Substitutions in a nanobody designed against ribosomal silencing factor RsfS

The target was ribosomal silencing factor RsfS: MHIDALKTLVLDALEELKARDIAVLDVSRLTSVTDLMVVASGTSNRHLAALSDKVIQAAKEQGVPPLGVEGEAGADWVLVDLGDLVVHIMLPETRELYDLERLWADLPTDGVALEEEAHGAS

The starting binder was this nanobody, numbered sequentially along its chain: QVQLVESGGGLVQSGDSLRLSCTASGRSISSFVTGWYRQAPGKRRELVADIEIGGGIYYADSVKGRFTISRDNTKDTVYLQMNSLKPEDTAVYYCNALSIFSAEAYWGKGTQVTVSS

Modelled complex:
């Protein structure tokens, strides 16, 4: 599946179940593990689980079964690994503590998130 | 499954230097965002400095130019060199290892740094 289609799939799933503060960043320059990170907040541990399940179900329906899922058992931070895209779903206080957005604040927004708009430039 | 042990804290005077060390066991620190947080009495814990996955280094504005973070992957150790210490730097300093690819966070027990005027 094309990375832009995978991103849209994930965003739609998260928005359907009312995830908050969704952020998408290109992390391919930080690591070879994945290309995109999606970070979103949920309001409770059960909401995190519901959001992750929705993402998992949507991905499976499009033939992209998750490579891994972490943090489901009462966690305040859940991760869904879709290979080229990794989804982080967190309680707001956990997200604020780790401030994950700072990890990609140095990405060149002016240089265009290369993976999002200039797909072949990477 | 990762254990972090800090050392190097103490009582010093304003203007002095200290070097904190954090040694990891269980798993290699090379795959983590590793760094230092601090918590002063009555305040919430805050990020001081870390070494990101891509090797980028972040410093909080309050410590830029005075603190230096480094990492020795062969010893699984992260260091924080703290120069020109101020009373405002007084806090418990915590080592942290964060895996953003598996949603894991590990903390040390902390080491006290006290800077007298």
């Amino acid at each position: 599946m094309h990375i832009d289609a995978l991103k849209t799939l994930v965003l739609d799933a998260l928005e359907e179940l009312k995830a908050r503060d969704i952020a998408v960043l290109d992390v391919s320059r930080l690591t070879s593990v994945t290309d995109l990170m999606v970070v979103a907040s949920g309001t409770s541990n059960r909401h995190l689980a519901a959001l992750s399940d929705k993402v998992i179900q949507a991905a499976k329906e499009q033939g992209v079964p998750p490579l891994g899922v972490e943090g489901e058992a009462g966690a305040d931070w859940v991760l869904v690994d879709l290979g080229d895209l990794v989804v982080h779903i967190m309680l707001p206080e956990t997200r604020e503590l780790y401030d994950l957005e700072r990890l990609w604040a140095d990405l060149p927004t002016d240089g265009v998130a290369l993976e999002e708009e200039a797909h072949g430039a990477s | 499954q990762v254990q972090l042990v800090e050392s190097g804290g103490g009582l010093v005077q304003s203007g002095d230097s200290l070097r904190l060390s954090c040694t990891a066991s269980g798993r290699s620190i090379s795959s983590f965002v590793t760094g230092w947080y601090r918590q002063a009495p009555g305040k919430r814990r805050e990020l001081v400095a870390d070494i990101e996955i891509g090797g980028g280094i972040y410093y909080a504005d309050s410590v830029k130019g005075r603190f230096t973070i480094s990492r020795d992957n062969t010893k699984d150790t992260v260091y924080l060199q703290m120069n020109s210490l101020k009373p405002e730097d007084t806090a418990v300093y915590y080592c942290n290892a964060l895996s953003i690819f598996s949603a894991e966070a590990y903390w040390g027990k902390g080491t006290q740094v006290t800077v007298s005027s």

All structures and binding outcomes here were computed, and none was tested by experiment.

In the first trial, with Asp50 to Arg in the binder's CDR2, the predicted interaction with the target was strengthened. Asp50 had formed a salt bridge with target Arg102. In a shifted pose, arginine instead hydrogen-bonded to the backbone of target Tyr98 and Asp99 and lay against Leu103, while binder Tyr37, Glu52 and Ile53 gained contacts. Together these probably outweighed the lost charge pair. This variant became the working design.

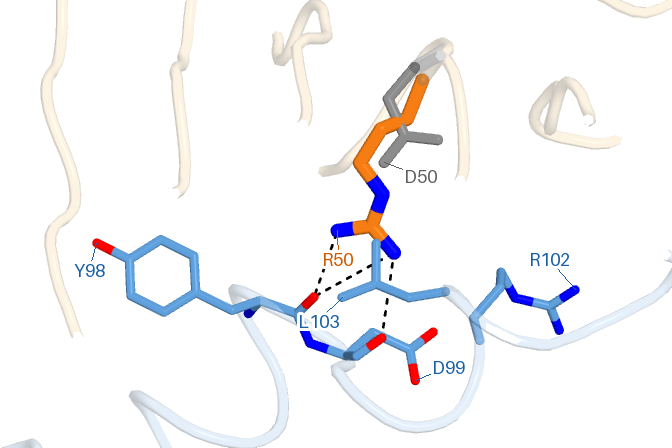
Asp50 to Arg, with the old binder laid onto the new pose, the old side chain gray, the new one orange, and target Tyr98, Asp99, Arg102 and Leu103 blue. Only one of the repeated predictions is pictured each time, with dashes for its possible hydrogen bonds; the discussion ignores those that don't recur across predictions.

Given Leu98 to Arg in CDR3, the binder was expected to bind worse. Leucine had rested against target Trp77 and Tyr98, whereas arginine kept only Trp77. The pose moved, and binder Arg50 lost its backbone bonds. This aromatic patch seemed to prefer a nonpolar partner, and leucine stayed.

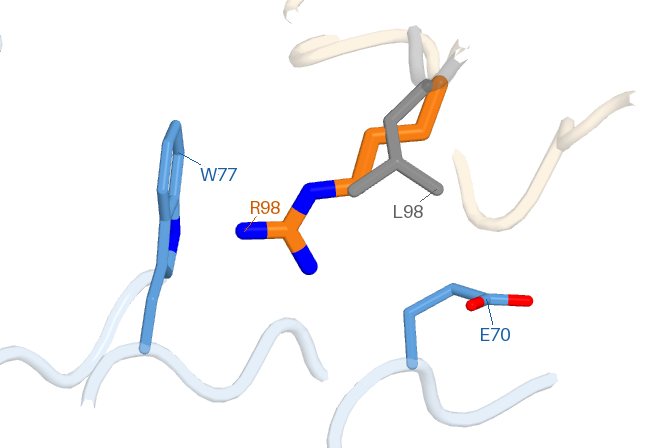
Leu98 to Arg, with target Glu70 and Trp77.

Predicted binding after Ser102 to Phe in CDR3 remained comparable. Both side chains only grazed target Glu70 and Leu79, so the ring apparently found no useful surface to cover. The working design kept serine.

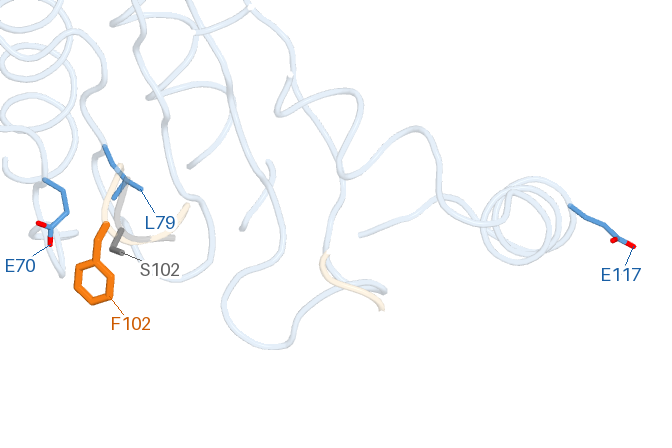
Ser102 to Phe, with target Glu70, Leu79 and Glu117.

Ile53 to Leu in CDR2 was predicted to be neutral for binding. In a shifted pose, leucine still met target Trp104 but gave up isoleucine's contacts with target Leu103 and Leu114. A hydrophobic group beside the tryptophan may have been enough. The substitution was not kept.

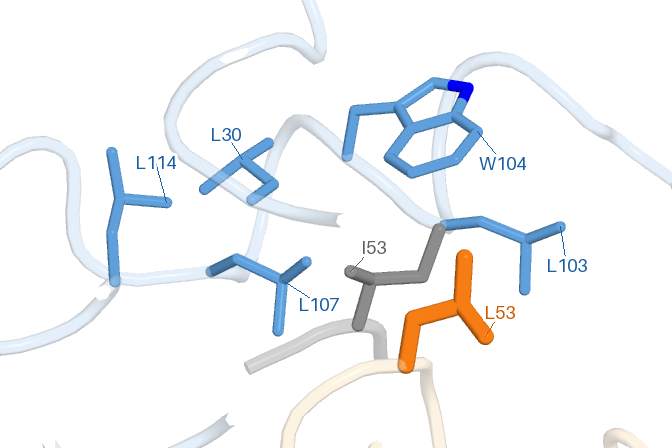
Ile53 to Leu, with target Leu103, Trp104 and Leu114.

In the Arg50 to Lys variant, the modelled interaction was greatly weakened. The binder could no longer be placed reliably, so lysine's contacts were unknown. Positive charge alone seemed insufficient: arginine's broad guanidinium group may have spanned the backbone of target Tyr98 and Asp99 in a way that lysine's shorter side chain and single amine could not. Arginine was retained.

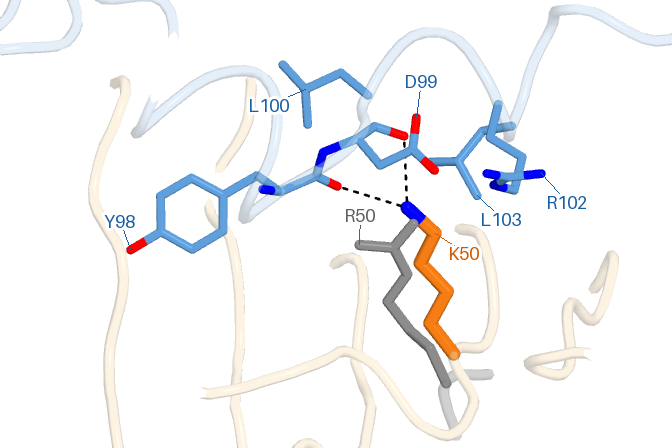
Arg50 to Lys, with target Tyr98, Asp99 and Leu103.

With Glu52 to Gln in CDR2, the binder was expected to bind better. Glutamate had touched target Arg102 and Leu103 and hydrogen-bonded to the Leu103 backbone. Glutamine stayed against that leucine but bonded to the backbone of target Arg102. Its neutral amide can donate a hydrogen bond to a carbonyl, which plausibly suited this stretch of backbone. Gln52 joined the working design.

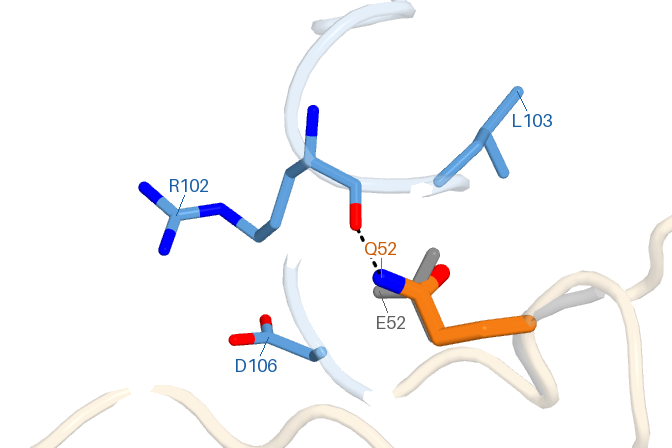
Glu52 to Gln, with target Arg102, Leu103 and Asp106.

Computed binding after Arg50 to Trp deteriorated sharply. The indole lay against target Arg102 and Leu103 but did not replace the bonds to the Tyr98 and Asp99 backbone. Binder Gln52 also lost its hydrogen bond, and binder Ile53 left target Trp104. Bulk appeared to be a poor substitute for those polar links, and the change was dropped.

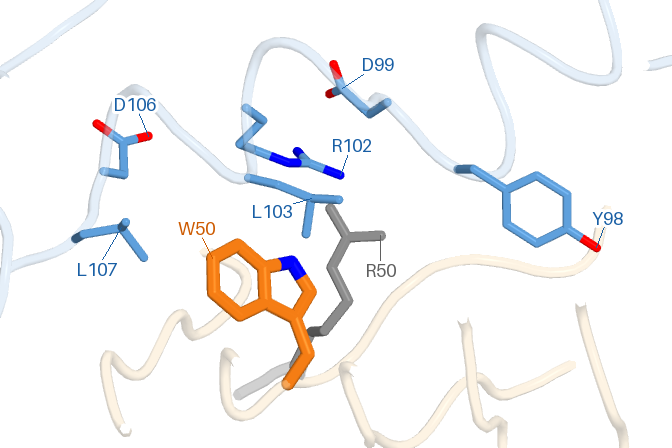
Arg50 to Trp, with target Tyr98, Asp99, Arg102 and Leu103.

Ile100 to Trp in CDR3 was predicted to benefit binding. Isoleucine had contacted target Leu103 and Trp104. Tryptophan kept both and also reached target Thr31, Val33, Thr34 and Met37, while its backbone hydrogen-bonded to target His88. The large ring probably filled a mostly nonpolar hollow that isoleucine had left partly empty. Trp100 was carried forward.

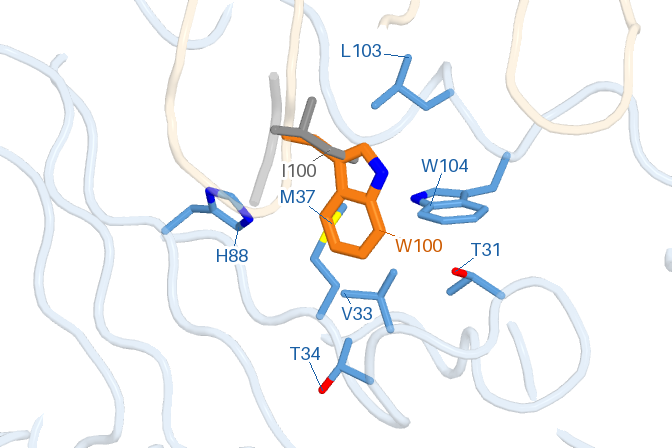
Ile100 to Trp, with target Thr31, Val33, Thr34, Met37, His88, Leu103 and Trp104.

In the variant combining Arg50 to Ser and Gln52 to Phe in CDR2 with Leu98 to Phe and Phe101 to Arg in CDR3, the predicted interaction was much weaker. No dependable pose emerged. The old CDR2 residues had bonded to the target backbone, and the old CDR3 pair had covered target Trp77, Tyr98 and Val33. Losing binder Arg50 was a plausible contributor, but the effects could not be separated. None of the changes was kept.

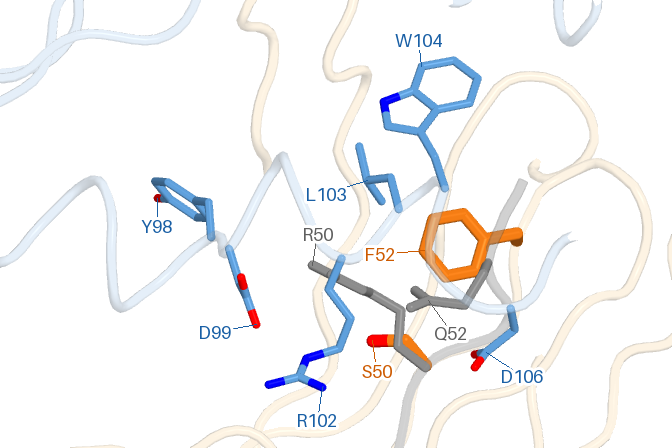
Gln52 to Phe and Arg50 to Ser, laid onto the earlier pose, with target Tyr98, Asp99, Arg102 and Leu103.

Given Gly56 to Asn in CDR2, the binder was expected to bind about as well as before. Glycine had only brushed target Asp106, and asparagine hydrogen-bonded to that residue's backbone. A polar group must give up water to make such a bond, which may have cancelled the gain. The working design was unchanged.

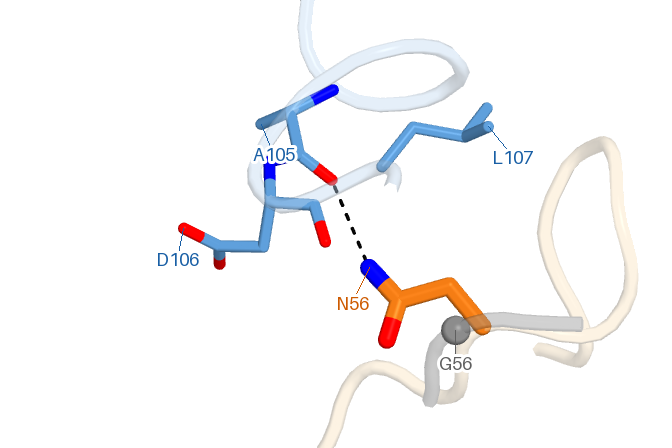
Gly56 to Asn, with target Ala105, Asp106 and Leu107.

Modelled binding after Gln52 to Ala deteriorated. Alanine lost the bond to the backbone of target Arg102 and scarcely reached the target at all. Nearby, binder Arg50 and Ile53 lost their packing against target Leu103, and Ile53 also parted from target Trp104. Glutamine thus seemed to support its neighbours as well as make its own bond, and it stayed.

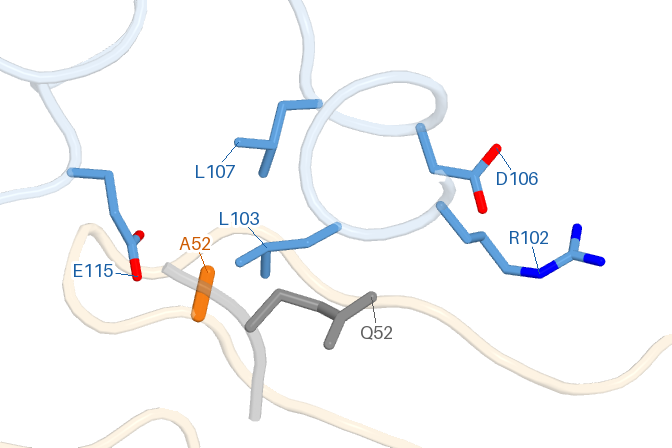
Gln52 to Ala, with target Arg102, Leu103 and Glu115.

Ile53 to Ser was predicted to be detrimental to binding. Isoleucine had leaned on target Leu103 and Trp104 and shared a main-chain hydrogen bond with Leu103. Serine made no lasting contact, and new contacts elsewhere did not compensate. Since leucine had been tolerated, the position appeared to need a sizeable hydrophobic side chain. Isoleucine remained.

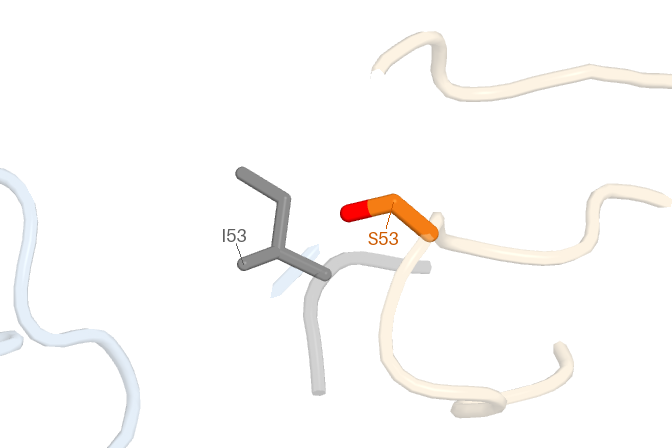
Ile53 to Ser, with no target residue near enough to be drawn.

In the Arg50 to Tyr variant, the computed interaction was severely weakened. Tyrosine still touched target Leu103 but hydrogen-bonded to Asp106 in place of the Tyr98 and Asp99 backbone. The pose shifted, and binder Tyr37 and Gln52 lost their previous backbone partners, although Gln52 found another. A hydrogen bond to a different site apparently could not stand in for arginine's, and tyrosine was discarded.

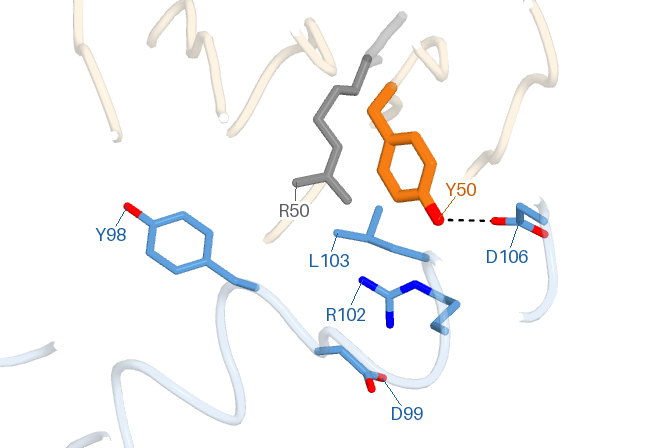
Arg50 to Tyr, with target Tyr98, Asp99, Leu103 and Asp106.

With Val33 to Met in CDR1, the binder was expected to bind far worse. Both side chains sat against target Leu103, and the only contact lost was between binder Trp100 and the target's own Val33. Crowding by the longer side chain was possible, but the contacts did not explain so large a drop. Valine was kept.

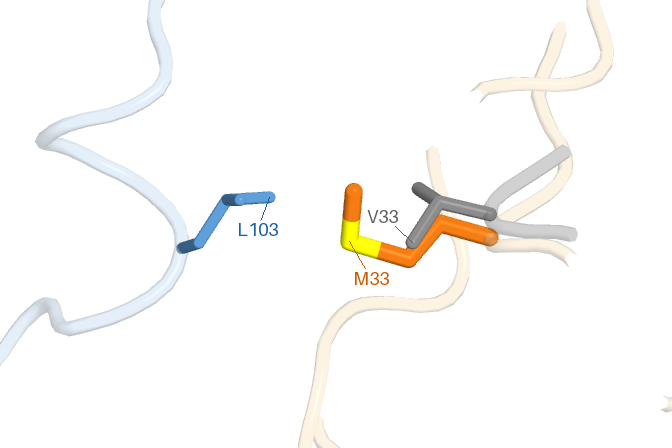
Binder Val33 to Met, with target Leu103.

Predicted binding after Val33 to Arg, Arg50 to Asp, Trp100 to Leu and Phe101 to Leu deteriorated greatly. In a shifted pose, binder Asp50 regained its salt bridge with target Arg102. Binder Arg33 bonded to the backbone of target Tyr98 but brought a like charge close to that same arginine. Binder Leu100 met only the target's Leu100, giving up tryptophan's broad contact, while binder Leu101 stayed on target Val33. Repulsion and lost packing could both have contributed, and the set was rejected.

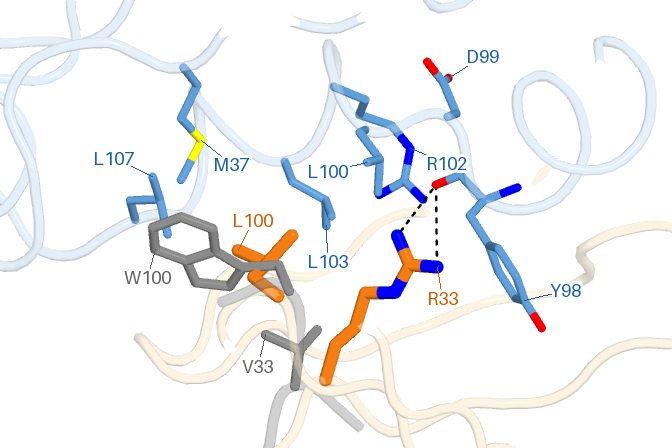
Trp100 to Leu and Val33 to Arg, with target Met37, Tyr98, Leu100, Arg102 and Leu103.

Together, Gly54 to Lys and Gly56 to Asn in CDR2 and Ser99 to Ile and Ser102 to Arg in CDR3 were predicted to benefit binding. The old residues had all been at the margin of contact. In the new pose, binder Lys54 and Asn56 bonded to the backbone of target Leu30 and Ala105, respectively, and both rested on target Leu107. Binder Arg102 formed a salt bridge with target Glu70, as did framework Arg44 with target Glu93, while binder Ile99 had no stable contact. The wider interface probably helped, but no single substitution could be credited, and Asn56 alone had been neutral. All four were carried forward.

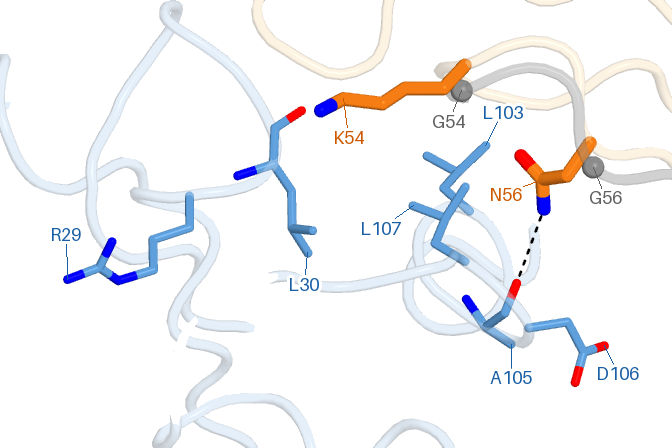
Gly54 to Lys and Gly56 to Asn, with target Leu30, Ala105, Asp106 and Leu107.

In the variant with Tyr58 to Gln in CDR2 and Trp100 to Arg, Arg102 to Ser and Glu104 to Arg in CDR3, the modelled interaction was greatly weakened. Of tryptophan's partners, binder Arg100 kept only target Trp104, and binder Ser102 offered target Glu70 a hydrogen bond in place of a salt bridge. Binder Gln58 still lay on target Arg102, and binder position 104 stayed peripheral. The pose also moved, costing binder Tyr37 and Asn56 their backbone bonds. A charge in the nonpolar hollow may have been costly, though this trial did not isolate it. The working design stood.

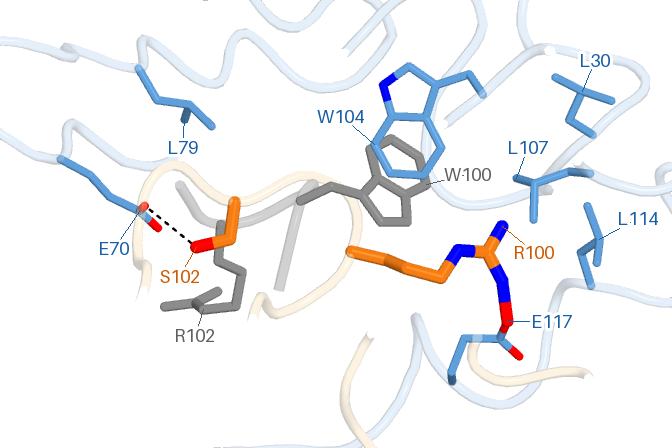
Trp100 to Arg and Arg102 to Ser, with target Glu70, Leu79 and Trp104.

The best design overall carried Asp50 to Arg, Glu52 to Gln, Gly54 to Lys, Gly56 to Asn, Ser99 to Ile, Ile100 to Trp and Ser102 to Arg. It had a confidently modelled interface and was predicted to bind far better than the starting nanobody.

Its sequence was: QVQLVESGGGLVQSGDSLRLSCTASGRSISSFVTGWYRQAPGKRRELVARIQIKGNIYYADSVKGRFTISRDNTKDTVYLQMNSLKPEDTAVYYCNALIWFRAEAYWGKGTQVTVSS

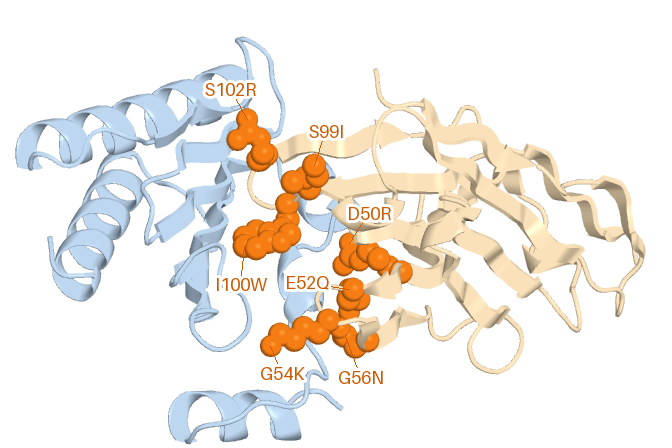
The final complex, with the target pale blue, the binder pale orange, and side chains that differ from the start as orange spheres.

Against RsfS, the predictions favored a binder that hydrogen-bonded to the target's backbone while covering the nonpolar surface around target Leu103 and Trp104. The key polar positions were binder 50, where arginine outperformed every alternative tried, and 52, where glutamine outperformed glutamate and alanine. For packing, they favored tryptophan at binder position 100, isoleucine or leucine at 53, compact valine at 33, and leucine at 98 beside target Trp77 and Tyr98. Binder Lys54, Asn56 and Arg102 extended the interface, but were favored only as a group with Ile99. The changes to avoid, by these predictions, were replacing binder Arg50 even with lysine, shrinking positions 52 or 53, lengthening 33, and putting a charge at 98 or, less certainly, at 100.